Designing a nanobody against Protein N-terminal glutamine amidohydrolase

A tryptophan, sitting in a strand just before a loop aspartate, marked this site on Protein N-terminal glutamine amidohydrolase from Schizosaccharomyces. All structures and binding effects here were computed, and none was measured.

Target sequence: MLSKIQYTSCYCEENIYQLAEHVVKEKPPQLQAYVVFLSTPTKTMPIWEQSKSPFVIWDYHVVLLTRSLKNPKEGWFVWDPDTRLSIPCSLEQYLEQALRRDLEHLPGQPLVYGNLCYETNRKYRVIDANTFVQHFGSDRSHMKTDTGEWLSPPPSYPCIGKRMNLSQYTNVNEKKNGTIFGIVYSEDEFRQKFQTRI

Starting nanobody: QVQLQESGGGLVQAGGSLRLSCAASGTISVSDLDGWYRQAPGKQREWVAGIFIDGGPMYADFVKGRFTISRDNAKNTVFLQMNSLKPEDTAVYYCNRTDIRKKYDNDPWGKGTQVTVSS

Numbering runs sequentially along each chain, not by an antibody scheme, and residues are the binder's unless marked as the target's. At the start, CDR3 lay along the target strand F55 to W58, with CDR2 and framework W47 alongside. Each mutant was compared with the template, meaning the best design so far.

1. K102→Q with K103→Y in CDR3 produced looser predicted binding than the template. K103 had formed a salt bridge with target D59 and a hydrogen bond to the target Y60 backbone. Tyrosine made neither, resting instead against target C10, W58 and M143. Q102 added a backbone bond to target W58, but CDR2 lost contacts with target F55 and L116. Neither swap could be blamed alone.

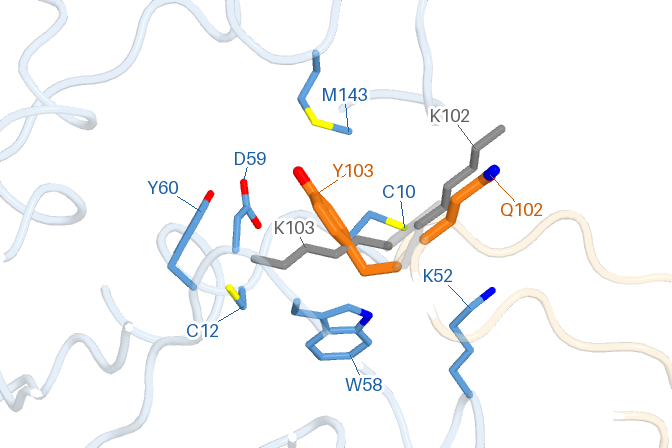
K103→Y and K102→Q near target K52, W58 and D59, with old side chains gray, new ones orange and target residues blue. Each close-up shows one of several predicted models, with close polar atoms joined by dashes; the text goes by what most predictions agree on, which may be fewer bonds.

2. For D54→I in CDR2 with I100→M and R101→Q in CDR3, the model indicated severely impaired binding. No reliable pose emerged. D54 and R101 had only grazed the target, whereas I100 had nestled against target F55, I57 and L116 and paired its backbone with that of I57. Losing a branched, strand-favoring residue there was a plausible but unproven cause.

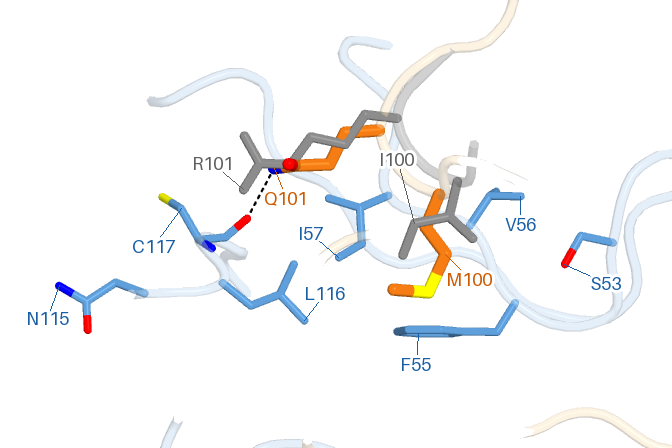
I100→M and R101→Q beside target F55, I57 and L116.

3. In silico, the affinity of the CDR2 mutant F52→H declined relative to the template. Histidine kept phenylalanine's contacts with target Y113 and L116, and D54 gained a hydrogen bond to target N115, but M58 came away from target F55. This single swap suggested that a smaller, more polar ring suited the hydrophobic patch less well.

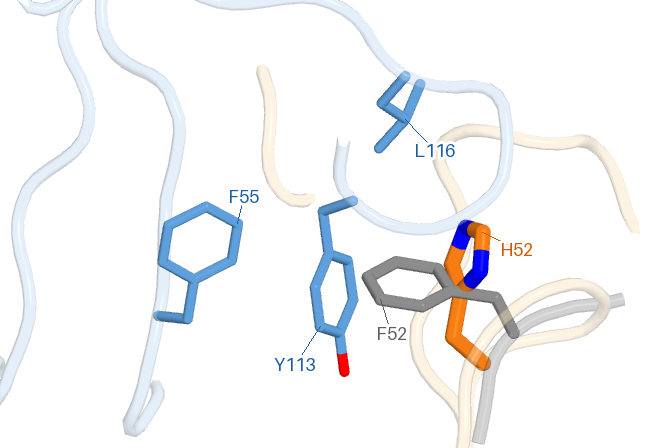
F52→H among target F55, Y113 and L116.

4. With S31→Y in CDR1 and F52→L, modelled binding held about steady, and the template stayed. Leucine retained target Y113 but gave up target L116. Y31 lay against both target I57 and L116, where serine had only brushed the latter, so one swap may have offset the other. D54 gained a bond to target N115, while K102 lost its backbone bond to target K52.

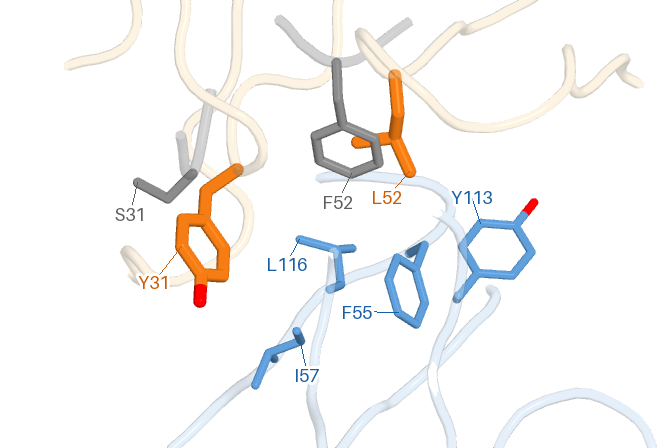
F52→L and S31→Y with target F55, I57, Y113 and L116.

5. Once D99→Y and D105→G were introduced into CDR3, the binder was expected to hold the target far more loosely. It had no dependable pose. Both aspartates had made only glancing contact near target K52, which explained little. Added bulk at 99 or added flexibility at 105 may have disturbed the loop.

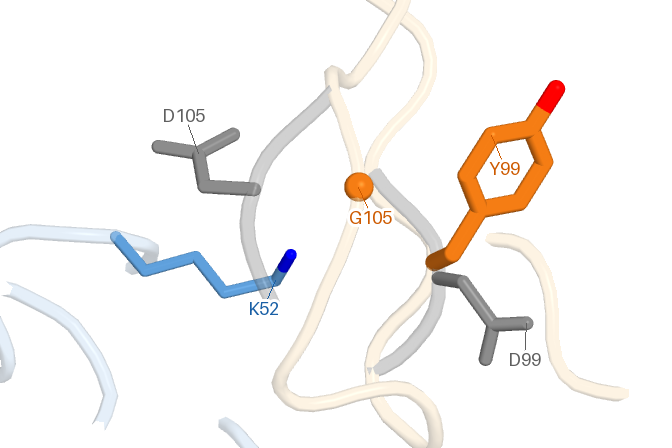
D105→G and D99→Y near target K52.

6. R101→L produced roughly equivalent predicted binding and was not kept. Arginine had skimmed target I57, W58, L116 and C117, while leucine settled against target I57. The positive charge seemed dispensable, and the new hydrophobic contact brought no clear gain.

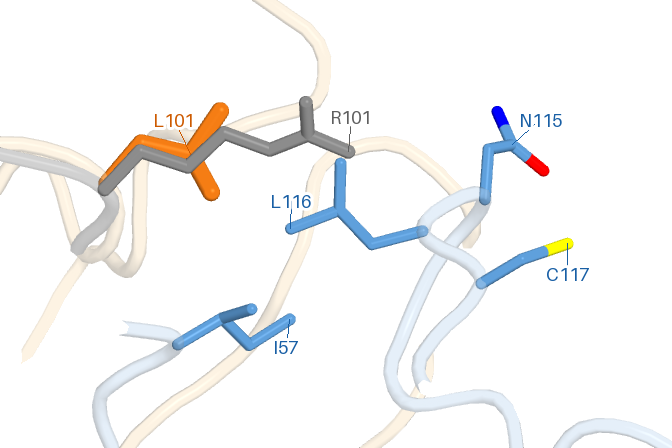
R101→L beside target I57, L116 and C117.

7. The model indicated impaired binding for K103→W with D107→E in CDR3. Tryptophan covered target C10, W58 and M143 and hydrogen-bonded to target D59, but could not reproduce lysine's salt bridge. Glutamate, though still acidic, lost the salt bridge D107 had made with target K52, perhaps through its extra length. Either swap could have been responsible.

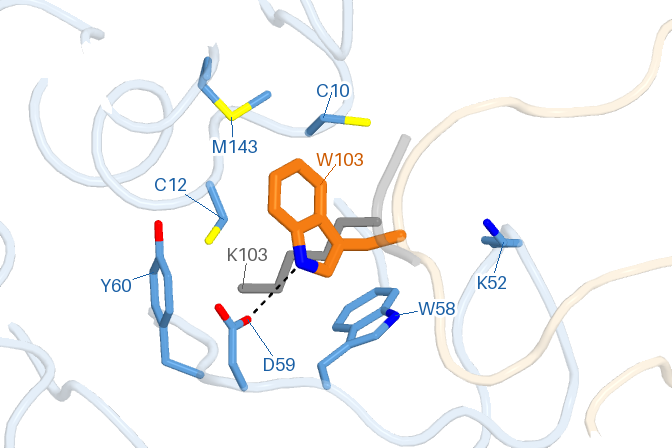
K103→W with target C10, W58, D59 and M143.

8. In silico, affinity improved with D99→N, and this mutant became the template. Both residues only grazed target K52, so their contacts did not explain the gain. Removing a charge at nearly constant size may have helped CDR3 adopt its bound shape.

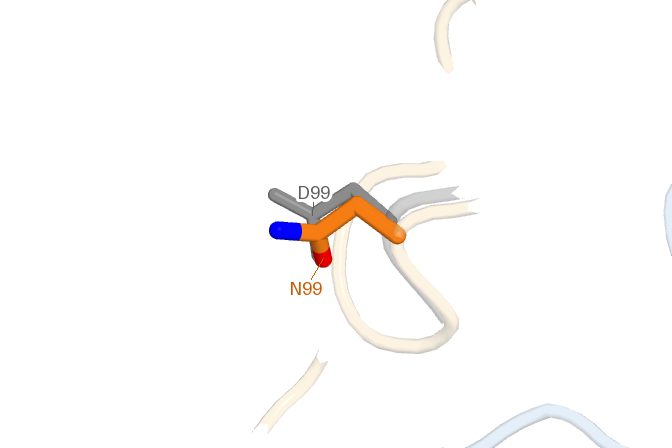
D99→N, with no target residue close enough to be drawn.

9. With F52→N, D54→V and M58→D in CDR2, modelled binding dropped sharply. In the template, F52 and M58 both leaned against target F55. Neither polar replacement did: N52 kept only target Y113, and D58 just brushed target P54. New contacts from V54 to target G114 and I100 to target Y113 apparently could not make up for uncovering that aromatic ring.

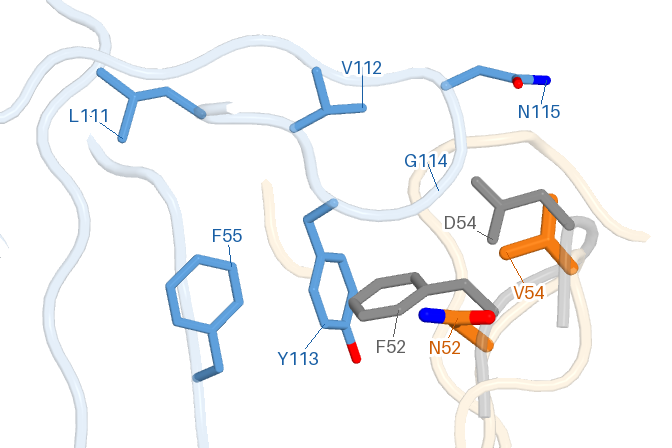
F52→N and D54→V near target F55, Y113 and G114.

10. Once S31→T and F52→Y were introduced, the binder was predicted to hold the target much more loosely. Threonine, like serine, scarcely reached target L116. Tyrosine kept target Y113 but traded target F55 for L116, and R101 gained a bond to the target I57 backbone. The added hydroxyl may have fitted poorly in this patch, although it was not tested alone.

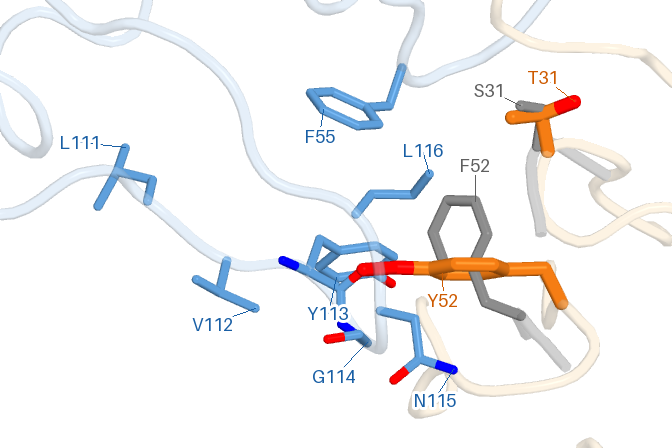
F52→Y and S31→T with target F55, Y113 and L116.

11. K103→R with Y104→W in CDR3 produced tighter predicted binding, and both swaps were carried forward. Arginine preserved lysine's contacts with target W58, D59 and Y60, and its backbone bonded to target K52. Tryptophan kept target L151 but lost tyrosine's contacts with target C10 and M143. Arginine's broad, charged tip plausibly suited the aspartate and nearby backbone, but the credit could not be divided.

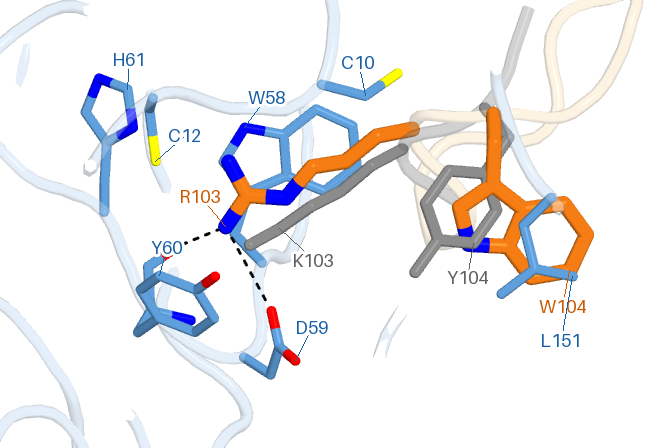
K103→R and Y104→W among target W58, D59, Y60 and L151.

12. For I28→F with V30→W in CDR1, the model indicated impaired binding. Position 28 had no lasting target contact with either side chain. Valine had rested against target L116, whereas tryptophan lay against target N115. A backbone bond to target K52 appeared at N99 and vanished at D105, hinting that CDR3 had shifted too.

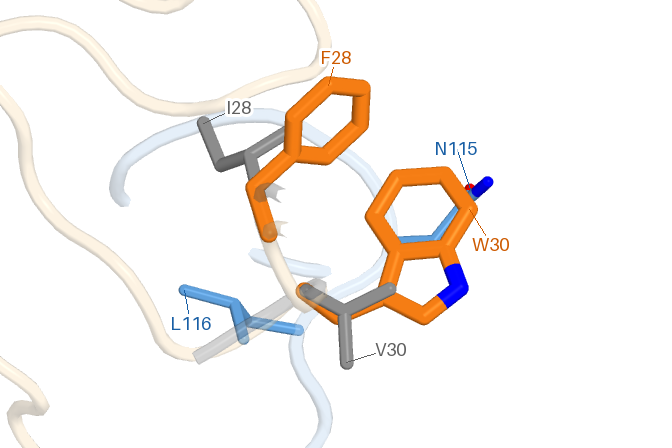
V30→W and I28→F near target N115 and L116.

13. In silico, the CDR1 mutant V30→W, S31→T, D32→Y improved in affinity over the template and replaced it. W30 only brushed target L116, neither T31 nor Y32 made steady contact, and L33 left target P54. Farther away, R103 gained a hydrogen bond to target H61, so the benefit may have been indirect. Both V30→W and S31→T had also appeared in weaker mutants, and no single swap could be credited.

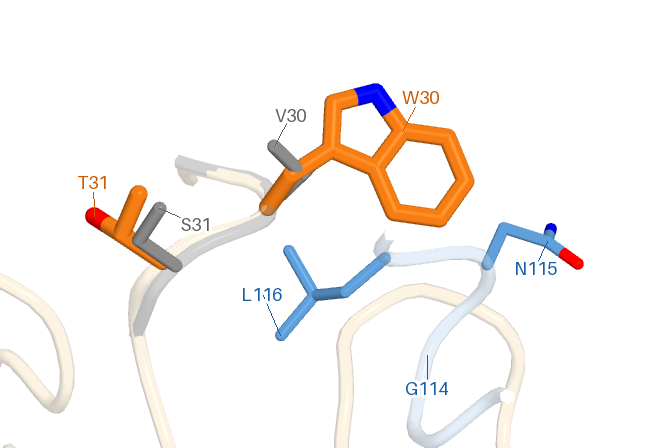
V30→W and S31→T near target G114, N115 and L116.

14. With L33→I in CDR1, F52→Y and D105→G, modelled binding fell steeply. I33 reached target F55, while M58 slid from there to target P54. Tyrosine kept phenylalanine's contacts with target F55 and Y113, so lost packing at 52 was not the explanation. G105 lacked aspartate's backbone bond to target K52, and R103 lost target H61. A more flexible CDR3 may have contributed.

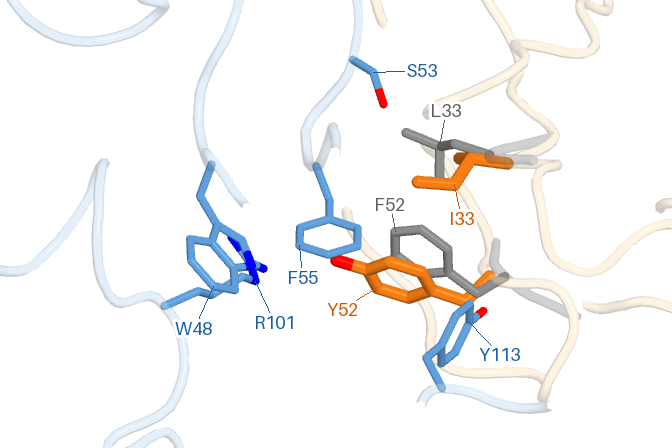
F52→Y and L33→I near target S53, F55 and Y113, with the old binder laid onto the new pose.

15. Once R101→T and R103→P were introduced, the binder was expected to hold the target about as before, and the template stayed. Threonine lost arginine's packing and hydrogen bond with target I57. Proline gave up the bonds to target D59, Y60 and H61, but kept target W58 and the backbone bond to target K52, and added target C10. The D59 salt bridge thus appeared replaceable, perhaps because proline stiffened the loop.

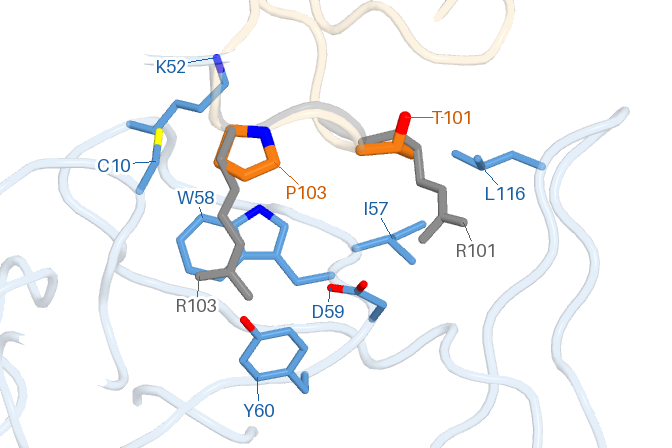
R103→P and R101→T with target K52, I57, W58 and D59.

16. N99→W produced far looser predicted binding than the template. Asparagine had merely grazed target K52, yet tryptophan left no trustworthy pose. Together with the earlier tyrosine mutant, this suggested that position 99 had little room for a large ring.

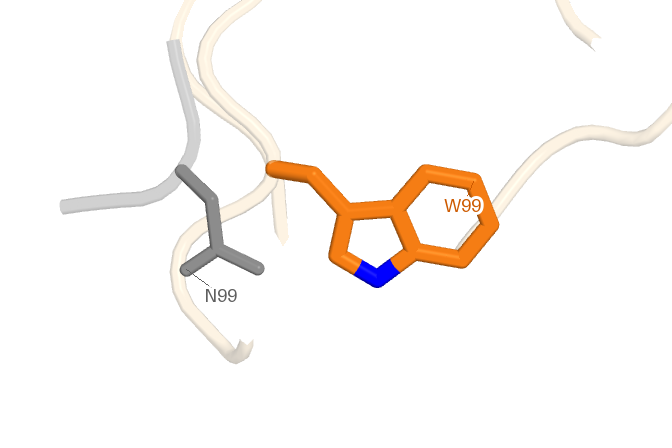
N99→W laid onto the earlier design's pose, with no target residue close enough to be drawn.

The best design was mutant 13, which carried V30→W, S31→T, D32→Y, D99→N, K103→R and Y104→W. Its predicted binding was far better than that of the starting nanobody, and its interface was modelled with confidence.

Final sequence: QVQLQESGGGLVQAGGSLRLSCAASGTISWTYLDGWYRQAPGKQREWVAGIFIDGGPMYADFVKGRFTISRDNAKNTVFLQMNSLKPEDTAVYYCNRTNIRKRWDNDPWGKGTQVTVSS

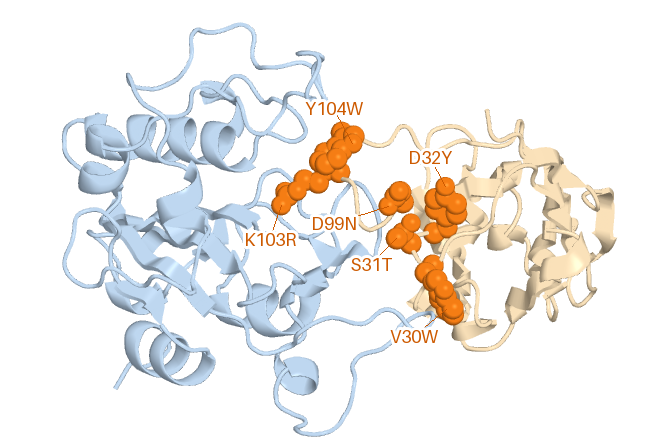
The final complex, with the target pale blue, the binder pale orange and side chains that differ from the start as orange spheres.

For this target, the predictions favored a hydrophobic cover over target F55, I57 and Y113, supplied by F52, M58 and I100, with the I100 backbone paired to target I57. They favored surrounding target K52 with T98, the short acidic D107 and backbone bonds from positions 102, 103 and 105. The best design placed arginine at 103 against target W58, D59, Y60 and H61, although proline was tolerated alongside T101, and it placed an aromatic residue at 104 against target L151. Framework W47 and Y37, never varied, met target P54 and R84 respectively.

Position 99 did best with small, neutral asparagine, position 101 was permissive, and the CDR1 swaps were supported only as a set. The predictions argued against large rings at 99 and histidine at 52. Less firmly, since these came only in combinations, they disfavored asparagine or tyrosine at 52, aspartate at 58, methionine at 100, aromatics at 103, glycine at 105 and glutamate at 107.